The target was a peptide ABC transporter substrate-binding protein from Bacillales.

Target sequence: MKFKKLCWGLILLCVMLTTACTNTTHTKDMGELYSLALDAYMPIDQGLNGAMKFIAIDMSNFKDIDETDKEQILKYFEKYNVEVMEASYEQLKDKGLFDPQTMALNGLLLRVEKTEISENQIVIEGSKYRSGLGAIGTKVIVQYKNGKWQVTKADTTWKS

Starting minibinder sequence: SLDNMSKEELKKEFEKVFAEVEEEYIKKKGQLPPHMKWMYEEAKETGNYKIFIKYLLKQIKKLQ

Computed backbone of the complex, before any changes:
Amino acid sequence: MKFKKLCWGLILLCVMLTTACTNTTHTKDMGELYSLALDAYMPIDQGLNGAMKFIAIDMSNFKDIDETDKEQILKYFEKYNVEVMEASYEQLKDKGLFDPQTMALNGLLLRVEKTEISENQIVIEGSKYRSGLGAIGTKVIVQYKNGKWQVTKADTTWKS
Amino acid sequence: SLDNMSKEELKKEFEKVFAEVEEEYIKKKGQLPPHMKWMYEEAKETGNYKIFIKYLLKQIKKLQ
Repeated sequence: MKFKKLCWGLILLCVMLTTACTNTTHTKDMGELYSLALDAYMPIDQGLNGAMKFIAIDMSNFKDIDETDKEQILKYFEKYNVEVMEASYEQLKDKGLFDPQTMALNGLLLRVEKTEISENQIVIEGSKYRSGLGAIGTKVIVQYKNGKWQVTKADTTWKS
Repeated sequence: SLDNMSKEELKKEFEKVFAEVEEEYIKKKGQLPPHMKWMYEEAKETGNYKIFIKYLLKQIKKLQ
């Protein structure tokens, strides 16, 4: 009888520990998740992509990424066969890639303004920018479904 | 009209029109597009207000 009470206490503790372990978030590959979300910008208003010489990604508002994740994201976008770089608006301006008179790039700038992370979902709000009159706001939902992360929604939130 | 304005007058006009566009974007779209903050700082840095005023007047017309 003494061992039965102790075993129930250990079983309850093990269940609490197991539940805590199973209730932790899925291991998230943030490089993959941001790559999926940013790539969902590309089919939205495809006219902005025309004759682009580069894709710049401003990673300053990305959550929970390291240098390996950044390299993964940059490598992911090599499929568009243009120069791919990590750059902010200010860095593009300093490189002479931004025309201050027209507010235009000869490429795209992808940004994230807000990232919301939950157990089975990441919501990314950001933008695809070509010029002052050629920019869109985006909202992308990436969900863990059917054993994988996938984009389930990609919407325009504003247009310039 | 803009061609006859001094730099100080253009600065005041720029600030006025920018505030109107910002208000309309927030009201109708819930946020100011991020590139408009870059435009605001670029106008102040360069003093080239006339081009940015023309851009902003197009935006307010589009939002109406």

All structures and binding outcomes below were computed, and none was measured.

## Candidate 1: E41K

This swap reversed the charge of binder E41, a helix 2 residue with no consistent target contact. The prediction for E41K: no change in binding. The candidate's pose was uncertain, but the result suited a position outside the interface.

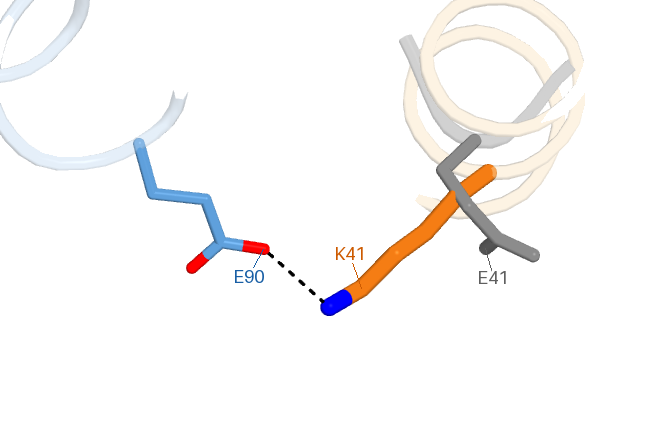
E41K near target E90, with the old side chain gray, the new one orange and target residues blue. Only one of the repeated predictions is pictured each time, with dashes for its possible hydrogen bonds; the description keeps to bonds found in a majority of the models.

## Candidate 2: W38Y+Y55M

Binder W38, in helix 2, lay against target Y89, L109, R111 and Y129. Binder Y55, in helix 3, touched target G132 and L133 and hydrogen-bonded to the G132 backbone. This candidate's predicted binding was weaker than that of the parent sequence. No reliable pose emerged. Lost aromatic surface was a plausible cause, though neither swap could be blamed individually.

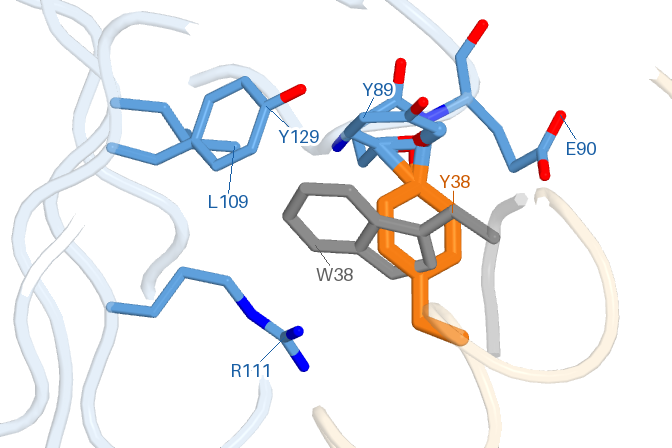
W38Y beside target Y89, E90, L109, R111 and Y129.

## Candidate 3: K62T

Threonine replaced binder K62 in helix 3, which hydrogen-bonded to the backbone of target S160. In silico, affinity was on par with the parent sequence. The new contacts were uncertain, but that bond appeared dispensable.

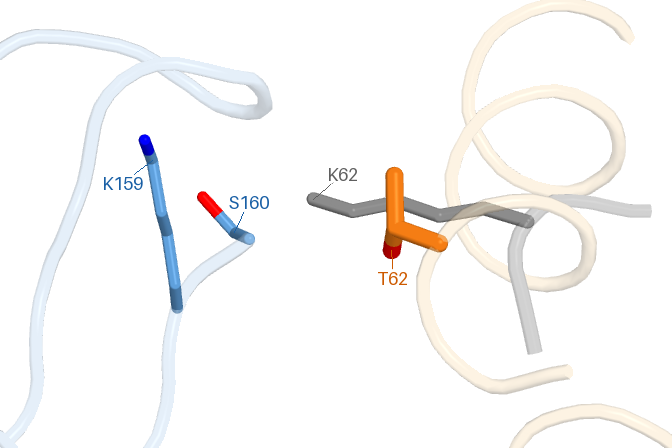
K62T near target K159 and S160.

## Candidate 4: E42D

This swap shortened binder E42 in helix 2, which formed a salt bridge with target K93 and touched P100. For E42D, the computed result was essentially unchanged binding. Keeping the negative charge may have sufficed, although the pose was too uncertain to confirm the bridge.

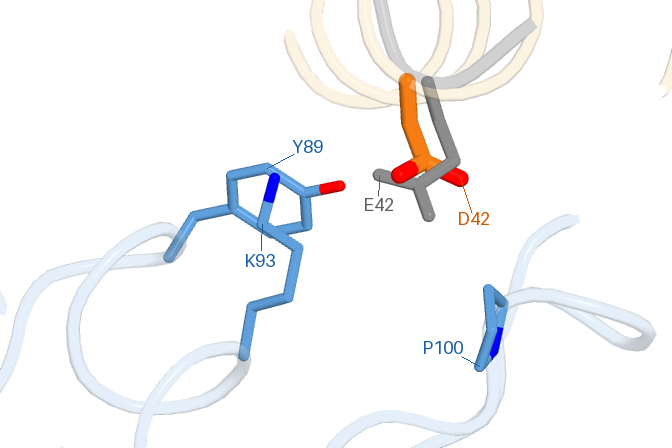
E42D overlaid on the parent's pose, with target Y89, K93 and P100.

## Candidate 5: W38S

Serine replaced binder W38, removing the indole ring that met target Y89, L109, R111 and Y129. Modelled binding was weaker than the parent's. The candidate could not be placed reliably, but this lone swap suggested that position 38 needed a large packing surface, consistent with candidate 2.

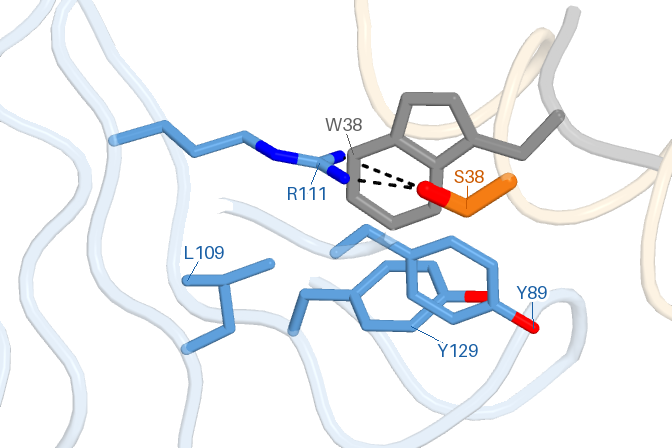
W38S beside target Y89, L109, R111 and Y129.

## Candidate 6: I51L

Binder I51, in helix 3, only grazed target Q101 before becoming leucine. Computed affinity stayed level with the parent sequence. L51 rested against Q101 and binder E42 added packing with target K93, apparently to little effect. The starting design remained the parent.

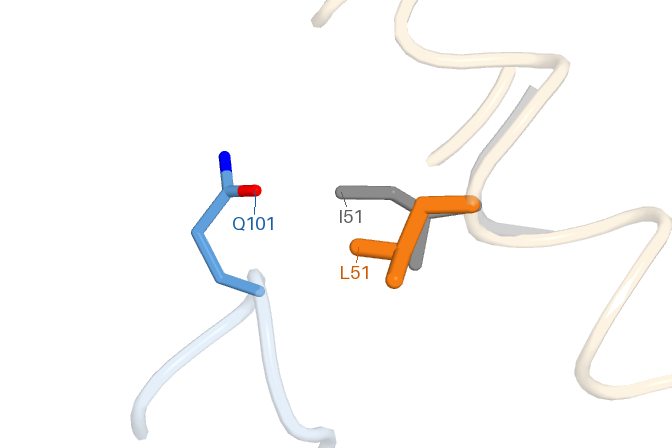
I51L next to target Q101.

## Candidate 7: K29Y

Tyrosine replaced binder K29, a helix 1 residue without a lasting target contact. The prediction for K29Y: a far better binder, which became the parent sequence. Y29 packed against target W158 and K159 and hydrogen-bonded to the K159 backbone. Binder K58, Q59 and K62 also gained contacts with target L133. The ring probably extended the interface over the target's tryptophan, where a flexible, charged lysine had found no hold.

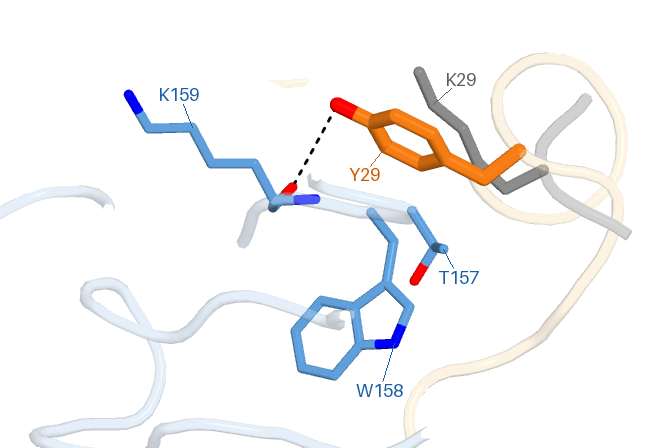
K29Y beside target T157, W158 and K159.

## Candidate 8: Y55L

Leucine replaced binder Y55, which now touched target T102 and L133 and hydrogen-bonded to the T102 backbone. Predicted binding was stronger than that of the parent sequence, and the swap was kept. L55 retained only the T102 packing. Binder E42 gained a hydrogen bond to target Y89, while binder Y29 lost its bond to target K159. These contacts did not clearly explain the gain.

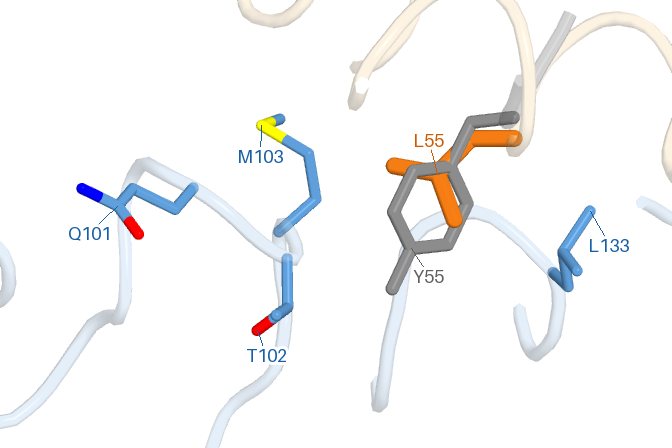
Y55L among target Q101, T102, M103 and L133.

## Candidate 9: Y29F+L55P

These swaps altered binder Y29, which touched target W158 and K159, and binder L55, which touched target T102. In silico, affinity declined relative to the parent sequence. F29 kept both partners, whereas P55 made no stable contact, and binder E42 lost its bond to target Y89. Proline, lacking a backbone amide hydrogen, may have distorted helix 3, but its effect was not isolated.

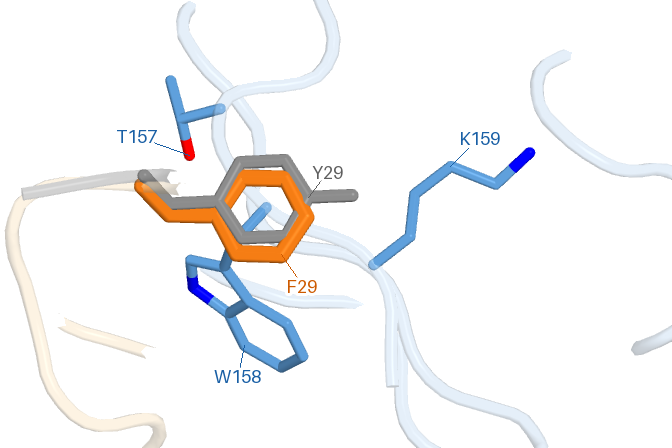
Y29F beside target T157, W158 and K159.

## Candidate 10: H35S

Serine replaced binder H35 in helix 2, which sat against target Y129, G132 and W158 and hydrogen-bonded to the G132 backbone. H35S was predicted to be a worse binder. Serine kept those contacts and added a hydrogen bond to target S160, but the pose shifted, and binder Y29 and Q31 lost target W158. The histidine ring may have maintained a spacing that its neighbors needed.

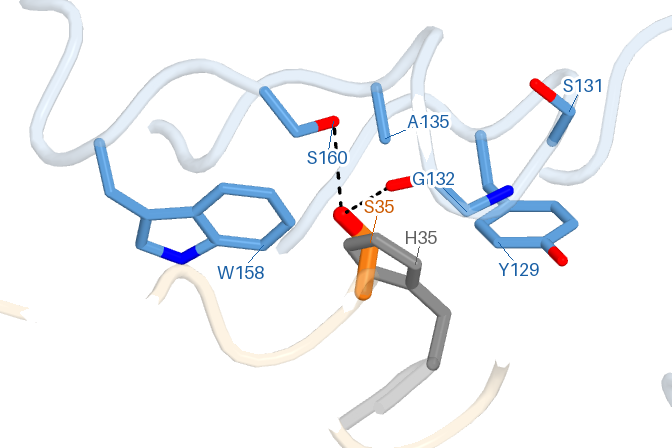
H35S among target Y129, G132, W158 and S160.

## Candidate 11: Y25W+H35S

The same serine swap was paired with tryptophan at binder Y25, a helix 1 residue that brushed target K159 and S160. Modelled binding was far weaker than the parent's. W25 leaned on S160, S35 made the same contacts as before, and binder Q59 lost target S160. The drop exceeded that of H35S alone, suggesting an added penalty from tryptophan, perhaps through crowding.

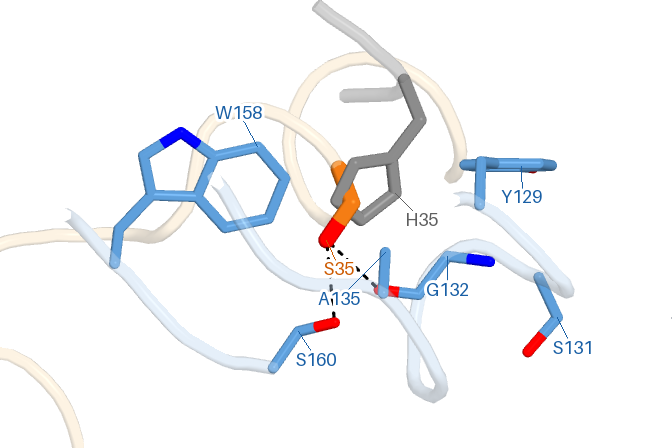
H35S in the paired candidate, with target Y129, G132, W158 and S160.

## Candidate 12: F52L

Leucine replaced binder F52, in helix 3, which rested on target M103. Computed affinity was comparable to that of the parent sequence, which was retained. L52 still reached M103, so the methionine seemed to accept either an aromatic or an aliphatic partner.

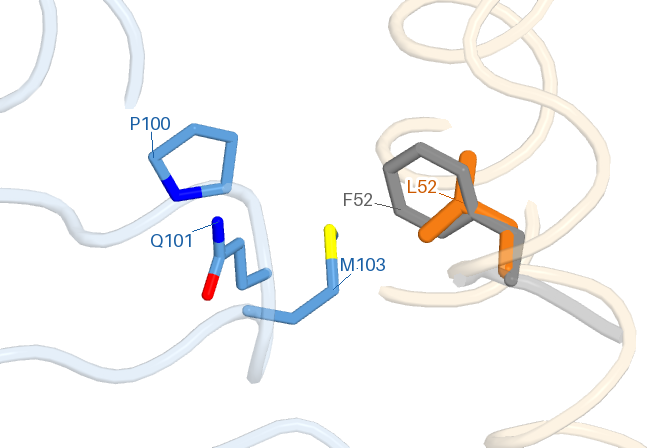
F52L near target P100, Q101 and M103.

## Candidate 13: P34F+M39F

Phenylalanine replaced two binder residues in helix 2: P34, which touched target E113 and W158, and M39, which touched target M103. The prediction for P34F+M39F: a better binder, and both swaps were carried forward. F34 met target Y89, R111 and E113, while F39 spanned target M103, Y129 and G132. Binder W38 left target L109 and gained K93 packing and a hydrogen bond to E90, and binder H35 lost target G132. Broader aromatic packing probably helped, though neither swap could be credited alone.

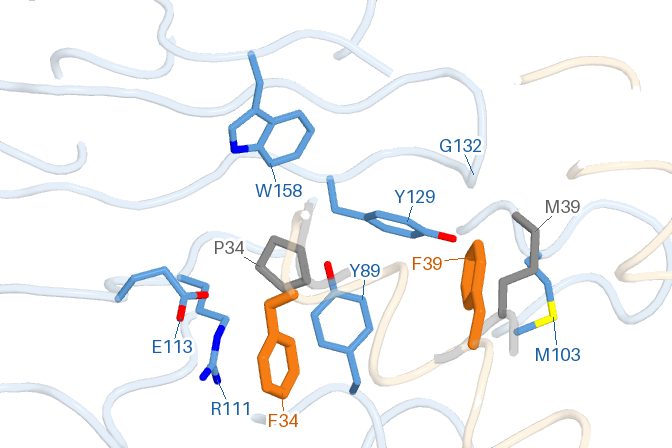
P34F+M39F with target Y89, M103, R111, E113, Y129, G132 and W158.

## Candidate 14: H35Y+E42N

Before these swaps, binder H35 touched target Y89, Y129 and W158, and binder E42 formed a salt bridge with target K93 near the like-charged E90. Predicted binding was weaker than that of the parent sequence. Y35 contacted target Y129, G132, W158 and S160 but not Y89, which binder F34 also lost. N42 hydrogen-bonded to target K93 and touched P100 and M103. The larger ring, the lost salt bridge or both could have been responsible.

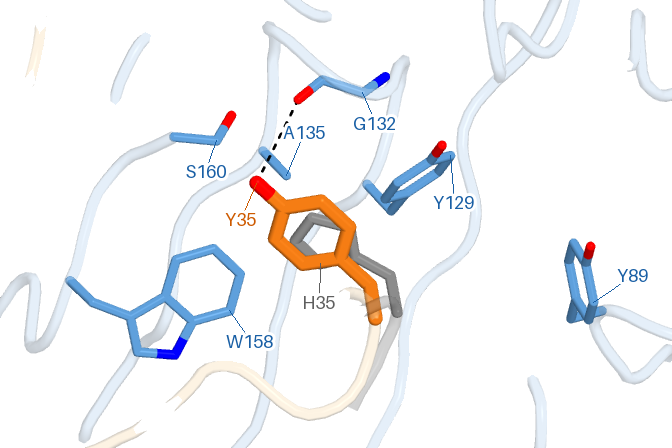
H35Y among target Y89, Y129, G132, W158 and S160.

## Candidate 15: F34M+L55F

These swaps changed binder F34, against target Y89, R111 and E113, and binder L55, against target T102 and M103. In silico, affinity roughly matched the parent's, and neither swap was kept. M34 held R111 and E113 but lost Y89, while F55 covered target M103, G132 and L133. The effects may have cancelled, or both may have been small.

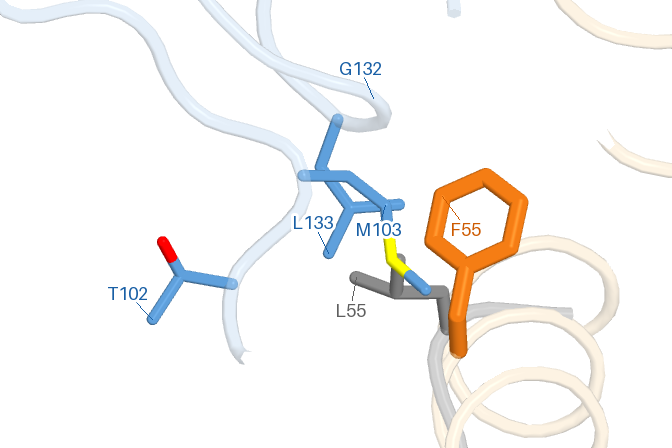
L55F beside target T102, M103, G132 and L133.

## Candidate 16: Y29R+E42D

Arginine replaced binder Y29, which lay on target W158, and aspartate replaced binder E42, the partner of target K93. Y29R+E42D was predicted to be a far worse binder. R29 hydrogen-bonded to the target K159 backbone but lost W158. D42 kept the salt bridge and bonded to target Y89, which binder F34 and H35 no longer touched. Since E42D alone had been neutral, losing the tyrosine was the likelier cause, although that comparison involved an earlier parent.

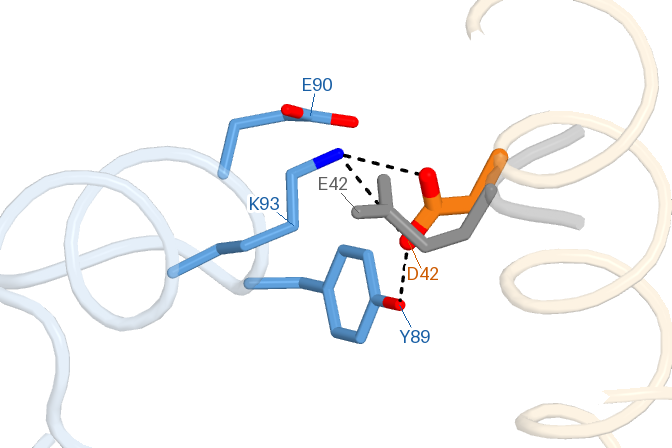
E42D with target Y89, E90 and K93.

## Final design and target preferences

The best design was candidate 13, carrying K29Y+P34F+M39F+Y55L. It had a confidently modelled interface and was predicted to bind far better than the start.

Final sequence: SLDNMSKEELKKEFEKVFAEVEEEYIKKYGQLPFHMKWFYEEAKETGNYKIFIKLLLKQIKKLQ

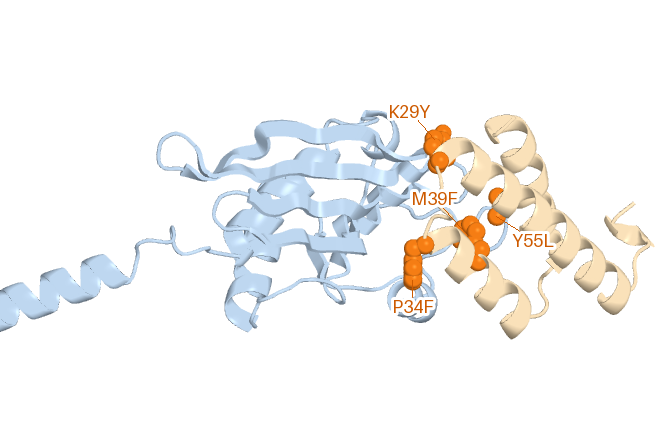
The final complex, with the target pale blue, the binder pale orange and side chains that differ from the start as orange spheres.

The predictions favored broad aromatic packing: tyrosine at binder position 29 against target W158, histidine at 35 among target Y89, Y129 and W158, and tryptophan at 38 against target Y89, K93, F98 and M103. Phenylalanines at binder positions 34 and 39, favored as a pair, extended this surface.

Around that core, the preferred binder placed a hydrophobic residue at 52 against target M103 and leucine rather than tyrosine at 55. Acidic binder residues at 42 and 45 paired with target K93, although their necessity was not isolated.

The predictions disfavored serine at binder positions 35 and 38. Tryptophan at 25, arginine at 29, proline at 55, W38Y+Y55M and H35Y+E42N also fared poorly, though only combined swaps supplied that evidence. New hydrogen bonds did not rescue predicted binding in candidates that lost the packing between binder position 29 and target W158.